# Reshaping an antibody against an orphan protein from Pseudoalteromonas tunicata

A lone phenylalanine, about one helical turn from an aspartate and a glutamate, marks the site considered here on an orphan protein from Pseudoalteromonas tunicata. The binder is an antibody Fv with a heavy and a light chain.

Target sequence, possibly one domain of the protein: MKKTDKKMNTAVIKQLNALCDELTFTLTGFRYVSHTLEAKSTQYAITVLLYFDTPENKDAAQLKKGEIVALIQSLLLPTGLTVNEKEIKWLIE

Starting design: VH: DVKLVESGGGLVKLGGSLKLSCAASGFTFSLSRMSWVRQTPEKRLELVAVITYLGITKYYPDTVKGRFTISRDNAQNTLYLQMSSLKSEDTALYYCARRELQEINGMEYWGQGTTLTVSS VL: DVVMTQTPLSLPVSLGDQASISCRSSQSLVAHNGNTMLHWYLQKPGQSPKLLIYKASNRFSGVPDRFSGSGSGTDFTLKISRVEAEDLGVYFCSQRDKPPETFGGGTKLEIK

The predicted pose of the binder on its target:
Amino acid sequence: MKKTDKKMNTAVIKQLNALCDELTFTLTGFRYVSHTLEAKSTQYAITVLLYFDTPENKDAAQLKKGEIVALIQSLLLPTGLTVNEKEIKWLIE
Amino acid sequence: DVKLVESGGGLVKLGGSLKLSCAASGFTFSLSRMSWVRQTPEKRLELVAVITYLGITKYYPDTVKGRFTISRDNAQNTLYLQMSSLKSEDTALYYCARRELQEINGMEYWGQGTTLTVSS
Amino acid sequence: DVVMTQTPLSLPVSLGDQASISCRSSQSLVAHNGNTMLHWYLQKPGQSPKLLIYKASNRFSGVPDRFSGSGSGTDFTLKISRVEAEDLGVYFCSQRDKPPETFGGGTKLEIK
């Protein structure tokens, strides 16, 4: 991994720690967030993975999908990464 | 060393307002969930407010909801509690506390507290 | 709200005694990966509360091994194997499994 890729990943982790803090506070059954970051020739591709304890709690959280996507976009804005619904995965731990 | 110093307490009349401050040092304040906890004259501990790292989400129990506002200034490493419509039952020693979320998920460091007395 | 009930309210001891403090919750607290969000704090005379035990059984940094916590569901216990003078004060349990976070009424550990 190049030095610039490590710096980008560190910046993403910082922002995702803040996201995790917000979601553990507001979403029943939310467990943690993880990500994948793939370096492409001119930019990065990110996937954000949201983990829940049960399918019921995951489904309930998805009723607030618009708010959660907007929060993720806002928190990742300083990294310059573009995140839309397709880059966000809703999973069971 | 983690240090939390509350200030701004005093004597306030019923229905009055007061703002408490908590100066933080010795840790990364912007990566810490913060709380206000009060200890009544009967020595009972009560959660008063919680705020997330960025201050986006705040929590208040029903006893203070609508009257108290928690806020933070991450550039100045300071936590605040704005109190209004004060009642006699708000008389207490007010602590600020740091929450660790990864391993402990509890309040591992507390300040020394600042006293609010509400008088008629 | 989850009510946390501590017994006894006062626990007189001699130095060197074993002490046991009970905390009971009005609702069952759920373990997640073996971790129950039940914490113990010690408030020494004239001081603010300090974290002692987290997640029912884990000692916080710097806490001597004479302190141990146990329990699950609704019943939790803090034990001190040999009480020392610096252990005197008020012990509080708290839970944050079910919002809002609530505290027990305290148990005062004091000399006979």

Every structure and outcome reflects how a prediction model sees the interface, and none comes from an experiment. Numbering is sequential along each chain and follows no antibody scheme. The starting design, which cannot be placed on the target with confidence, serves as the running best at the outset.

## 1. Heavy Thr52 to histidine

Histidine in place of heavy Thr52, in CDR-H2, is predicted to diminish binding. A bulky ring replaces a small hydroxyl-bearing side chain, but neither design settles into a reliable pose, so contacts cannot explain the loss. Thr52 stays.

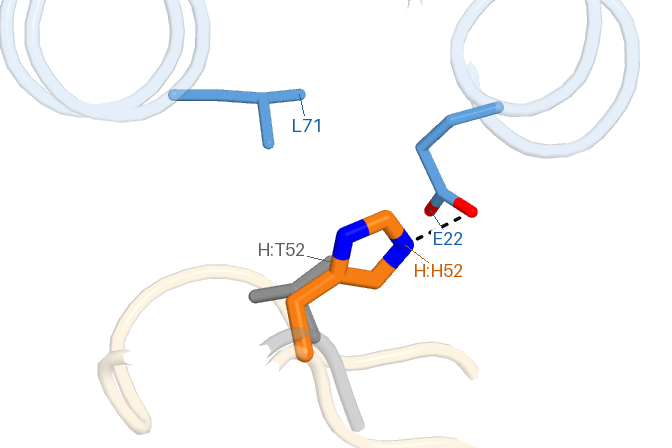
Histidine (orange) in place of heavy Thr52 (gray), with target Glu22 and Leu71 (blue) and the old binder laid onto the new pose. In every panel, a dashed line is a polar contact in that particular model; the discussion ignores those that don't recur across predictions.

## 2. Heavy Thr52 to serine and Ile56 to leucine

With serine in place of heavy Thr52 and leucine in place of heavy Ile56, predicted binding falls. Both substitutions remove beta branching from CDR-H2. Placement is uncertain before and after, and neither change can be blamed individually. The starting design remains the running best.

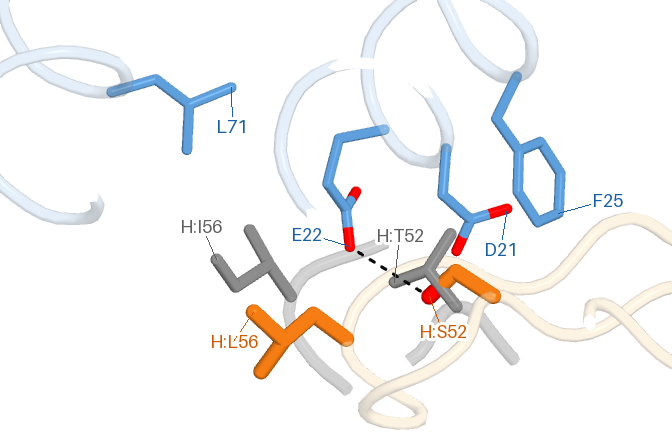
Serine and leucine in place of heavy Thr52 and Ile56, with target Asp21, Glu22, Phe25 and Leu71.

## 3. Heavy Tyr53 to methionine

Methionine in place of heavy Tyr53 is predicted to boost binding. The antibody now takes a defined position, in which this CDR-H2 residue lies against target Asn17, Ala18 and Asp21 and its backbone hydrogen-bonds to that aspartate. A flexible, unbranched side chain probably follows the helix surface around the small alanine more easily than a rigid ring can. Met53 is carried forward.

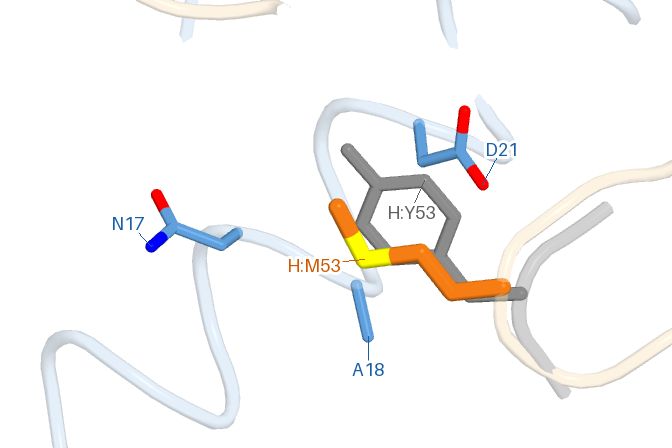
Methionine in place of heavy Tyr53, with target Asn17, Ala18 and Asp21.

## 4. Heavy Thr57 to asparagine and Leu101 to methionine

This step puts asparagine in place of heavy Thr57 and methionine in place of heavy Leu101, and modelled binding improves. In CDR-H2, Asn57 hydrogen-bonds to target Glu22 and rests on target Phe25, as the threonine does. In CDR-H3, Met101 gives up the leucine's contact with target Asp21, while light His32 loses touch with target Arg31. These contacts do not account for the gain, and neither substitution is tested alone. Both join the running best.

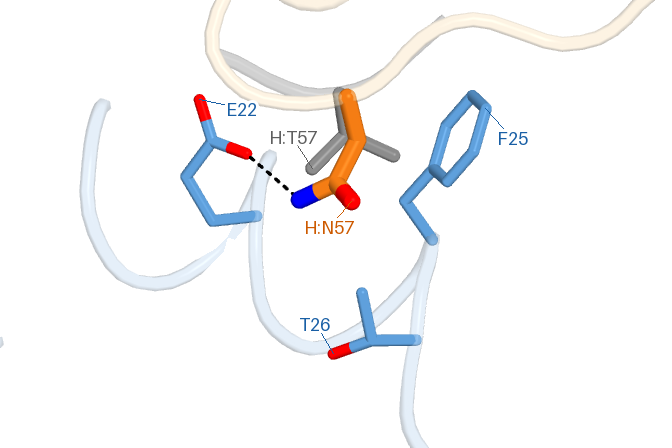
Asparagine in place of heavy Thr57, with target Glu22, Phe25 and Thr26.

## 5. Heavy Leu31 to aspartate

Aspartate in place of heavy Leu31, in CDR-H1, is expected to boost binding. Either residue only grazes target Lys14. A carboxylate may suit the neighbourhood of that positive charge better than a hydrophobic side chain, although no salt bridge appears. Asp31 is kept.

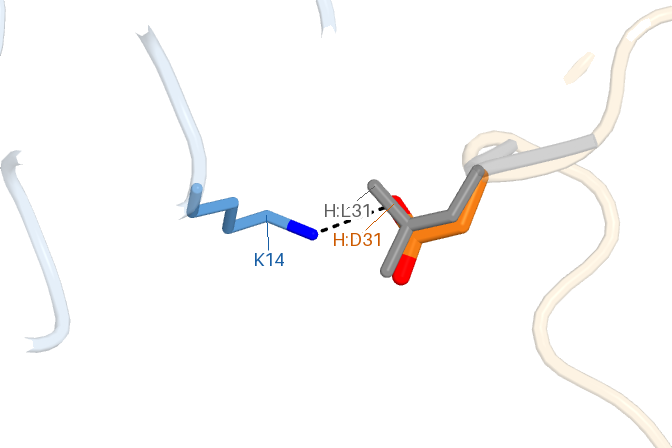
Aspartate in place of heavy Leu31, with target Lys14.

## 6. Heavy Ser30 to proline and Asp31 to glutamate

Proline in place of heavy Ser30, together with glutamate in place of heavy Asp31, leaves predicted binding about the same. Position 30 makes no lasting contact in either form, and the longer acid still just brushes target Lys14. This fits the idea that charge matters more than reach at heavy position 31. Neither substitution is adopted.

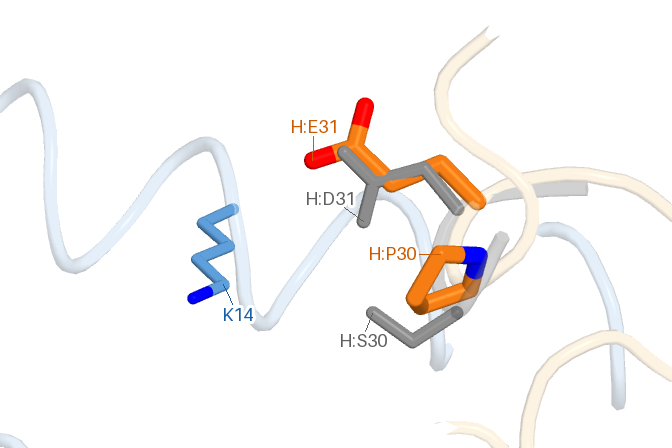
Proline and glutamate in place of heavy Ser30 and Asp31, with target Lys14.

## 7. Heavy Thr52 to serine

On its own, serine in place of heavy Thr52 is predicted to diminish binding sharply. In the running best, the threonine nestles among target Asp21, Glu22 and Phe25 and hydrogen-bonds to the glutamate. With serine, the antibody has no dependable placement. Serine retains the hydroxyl but lacks the methyl group, which suggests that the methyl fills space against the helix or holds the hydroxyl in a useful orientation. Thr52 stays.

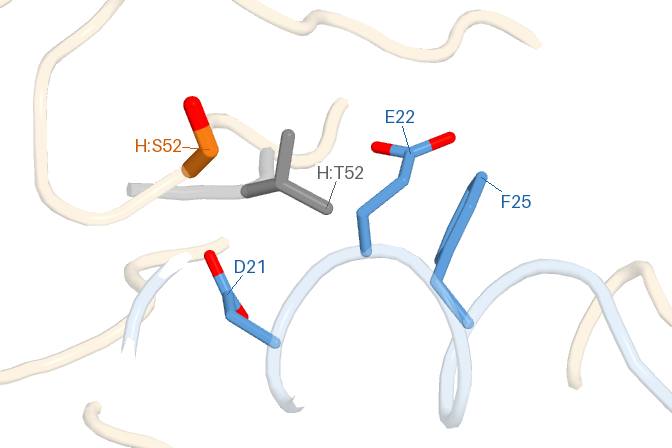
Serine in place of heavy Thr52, with target Asp21, Glu22 and Phe25.

## 8. Light Ala31 to aspartate

With aspartate in place of light Ala31, computed binding is essentially unchanged. Neither residue at this CDR-L1 position engages the target consistently, so the added charge presumably has little to act on. The running best keeps its alanine.

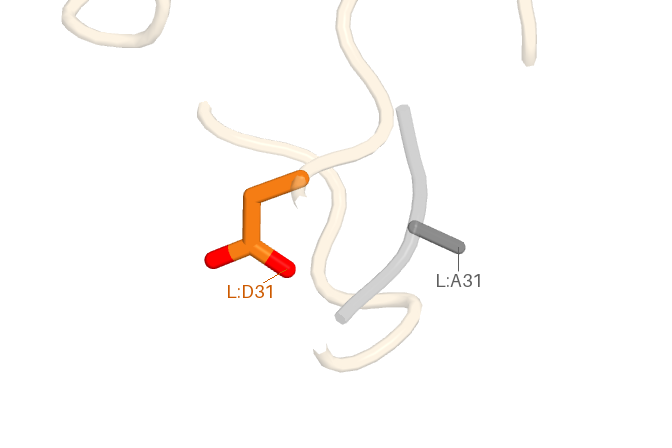
Aspartate in place of light Ala31, with no target residue near enough to draw.

## 9. Heavy Asn57 to tyrosine

Tyrosine in place of heavy Asn57 brings a large drop in predicted binding. The asparagine hydrogen-bonds to target Glu22 and sits against target Phe25 and Thr26, whereas the tyrosine variant cannot be positioned reliably. The ring is probably too large for this spot and would carry its hydroxyl well beyond where the amide sits. Asn57 is retained.

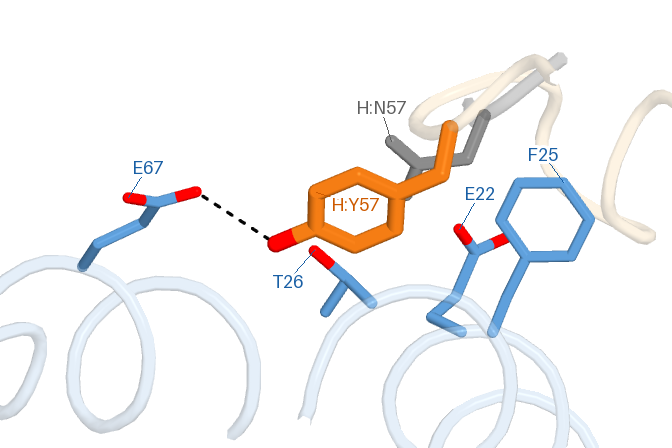
Tyrosine in place of heavy Asn57, with target Glu22, Phe25, Thr26 and Glu67.

## 10. Heavy Tyr59 to phenylalanine

Phenylalanine in place of heavy Tyr59 makes little difference to modelled binding. Both rings lean on target Phe25, so this CDR-H2 contact appears to need no hydroxyl. The running best continues with Tyr59.

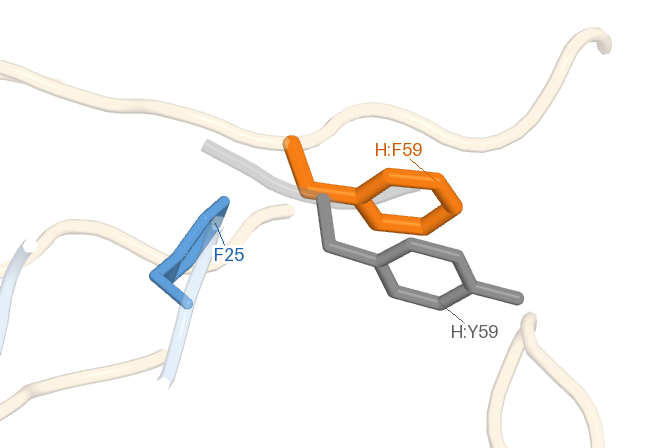
Phenylalanine in place of heavy Tyr59, with target Phe25.

## 11. Heavy Met53 to arginine, Leu54 to isoleucine and Glu108 to aspartate

Arginine in place of heavy Met53, isoleucine in place of heavy Leu54 and aspartate in place of heavy Glu108 are together predicted to boost binding. Arg53 keeps the backbone hydrogen bond and contact with target Asp21 but no longer covers target Asn17 and Ala18. Ile54 meets that alanine as the leucine does, and position 108, in CDR-H3, has no stable target partner in either form.

Nearby, heavy Ile56 gains a backbone hydrogen bond to target Glu22 and a contact with target Leu71, while heavy Thr52 parts from target Asp21. The loop may be seated more favorably, but no single substitution can take the credit. All three are carried forward.

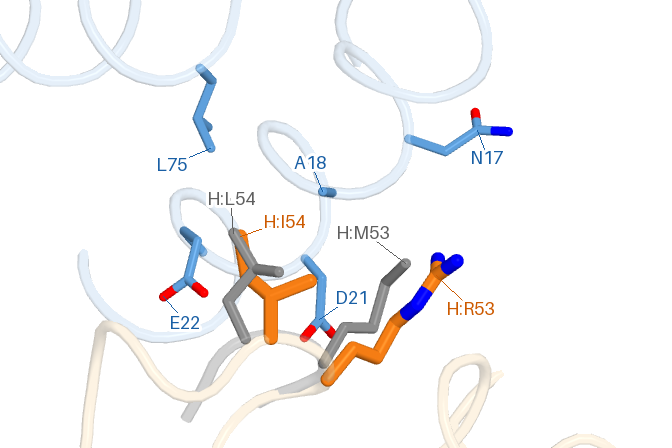
Arginine and isoleucine in place of heavy Met53 and Leu54, with target Asn17, Ala18, Asp21, Glu22 and Leu75.

## 12. Heavy Asn57 to tyrosine

On the updated running best, tyrosine in place of heavy Asn57 is predicted to diminish binding greatly. The asparagine here bonds to target Glu22 through both backbone and side chain, while still touching target Phe25 and Thr26. Tyrosine again leaves the pose uncertain, so the neighbouring substitutions seem to have made no room for a ring. Asn57 stays.

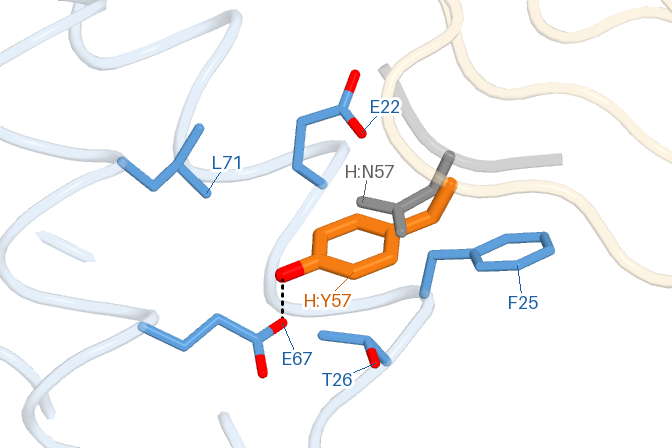
Tyrosine in place of heavy Asn57, with target Glu22, Phe25, Thr26, Glu67 and Leu71.

## 13. Heavy Arg53 to methionine

Methionine in place of heavy Arg53 gives a boost in predicted binding. It recovers the contacts with target Asn17 and Ala18 and preserves those with target Asp21. Heavy Thr52 also returns to that aspartate, while heavy Arg33 stops pressing against it and heavy Ile56 leaves target Leu71.

Covering the helix seems to be worth more at position 53 than a positive charge beside the acid. By inference, the gain in step 11 comes from heavy Ile54, Asp108 or both, despite the arginine. Met53 re-enters the running best.

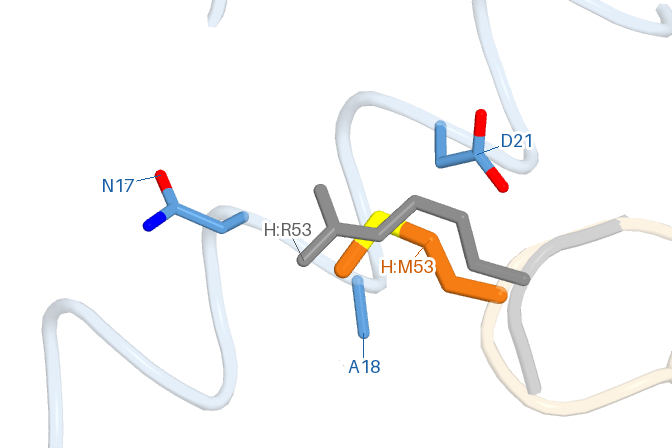
Methionine in place of heavy Arg53, with target Asn17, Ala18 and Asp21.

## 14. Heavy Thr52 to serine and Lys58 to threonine

With serine in place of heavy Thr52 and threonine in place of heavy Lys58, expected binding falls steeply. Ser52 still hydrogen-bonds to target Glu22 and touches target Phe25, but loses the close fit against target Asp21 and Glu22. Heavy Asn57 also slips off target Thr26, and position 58 only skims the phenylalanine either way. Step 7 makes serine the likely cause, implying that the hydrogen bond alone is not enough, though Thr58 may contribute. Both substitutions are dropped.

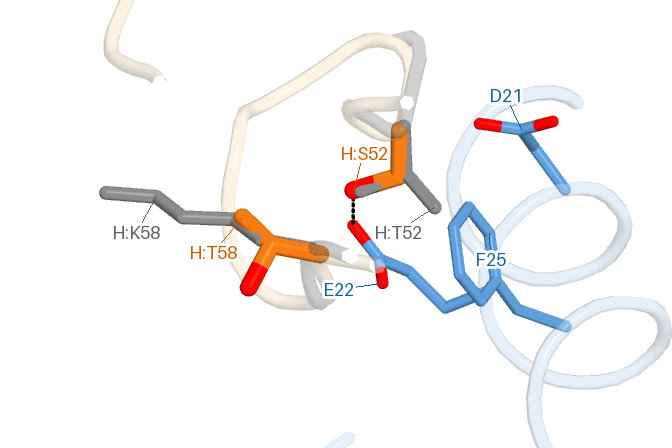
Serine and threonine in place of heavy Thr52 and Lys58, with target Asp21, Glu22 and Phe25.

## 15. Heavy Asn57 to leucine

Leucine in place of heavy Asn57 is predicted to diminish binding severely. The asparagine's hold on target Glu22, Phe25 and Thr26 gives way to an ill-defined pose. Leucine is similar in size, but its side chain cannot hydrogen-bond to the glutamate. Taken with the tyrosine results, this suggests that the position needs polarity as well as compactness. Asn57 remains.

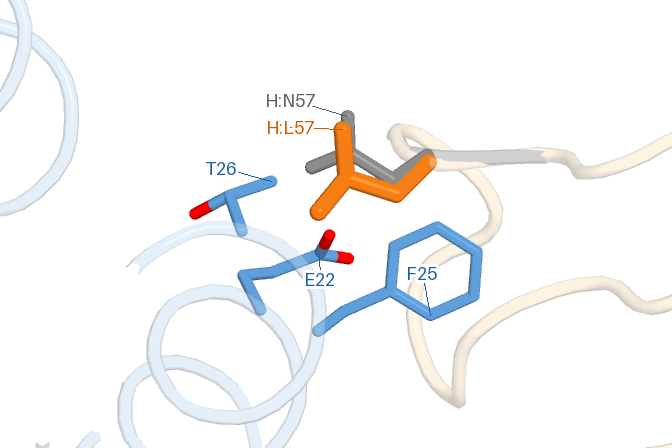
Leucine in place of heavy Asn57, with target Glu22, Phe25 and Thr26 and the variant laid onto the earlier design's pose.

## The overall best design

The design from step 13 is the best overall: VH: DVKLVESGGGLVKLGGSLKLSCAASGFTFSDSRMSWVRQTPEKRLELVAVITMIGINKYYPDTVKGRFTISRDNAQNTLYLQMSSLKSEDTALYYCARREMQEINGMDYWGQGTTLTVSS VL: DVVMTQTPLSLPVSLGDQASISCRSSQSLVAHNGNTMLHWYLQKPGQSPKLLIYKASNRFSGVPDRFSGSGSGTDFTLKISRVEAEDLGVYFCSQRDKPPETFGGGTKLEIK

It differs from the start by heavy Asp31, Met53, Ile54, Asn57, Met101 and Asp108. Its predicted binding is far better than the starting design's, and its interface is modelled with moderate confidence.

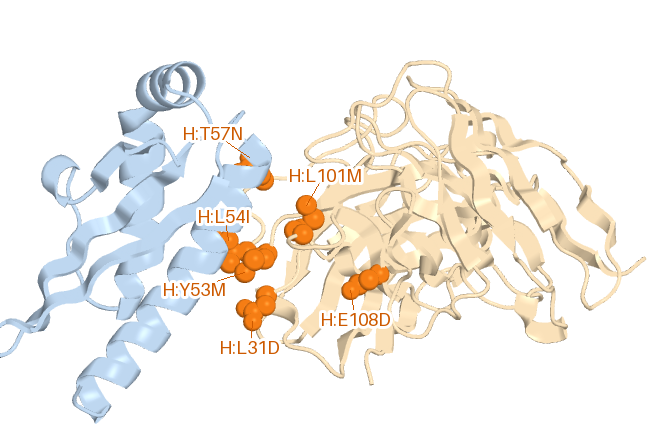
The whole final complex, with the target pale blue, the binder pale orange and the side chains that differ from the start as orange spheres.

## What this target wants

The predictions favor an interface carried by heavy CDR-H2, with polar partners for the target's acids and hydrophobic cover beside them. Heavy Arg33, from CDR-H1, forms a salt bridge with target Asp21 and hydrogen-bonds to its backbone and to target Thr24. Target Glu22 takes hydrogen bonds from heavy Thr52, Asn57 and the Ile56 backbone. Heavy Arg33, Val50, Thr52, Asn57 and Tyr59 surround target Phe25, although Arg33 and Val50 are never varied.

On the heavy chain, the preferred side chains are threonine at 52, a flexible methionine at 53 and a compact hydrogen-bonding residue such as asparagine at 57. Isoleucine at 54 fits against target Ala18, Glu22 and Leu75. Tyrosine and phenylalanine serve about equally at heavy 59, and an acid is favored over leucine at heavy 31, near target Lys14.

The heavy-chain choices to avoid, according to these predictions, are serine or histidine at 52, tyrosine or leucine at 57, and tyrosine at 53, where arginine also falls short of methionine.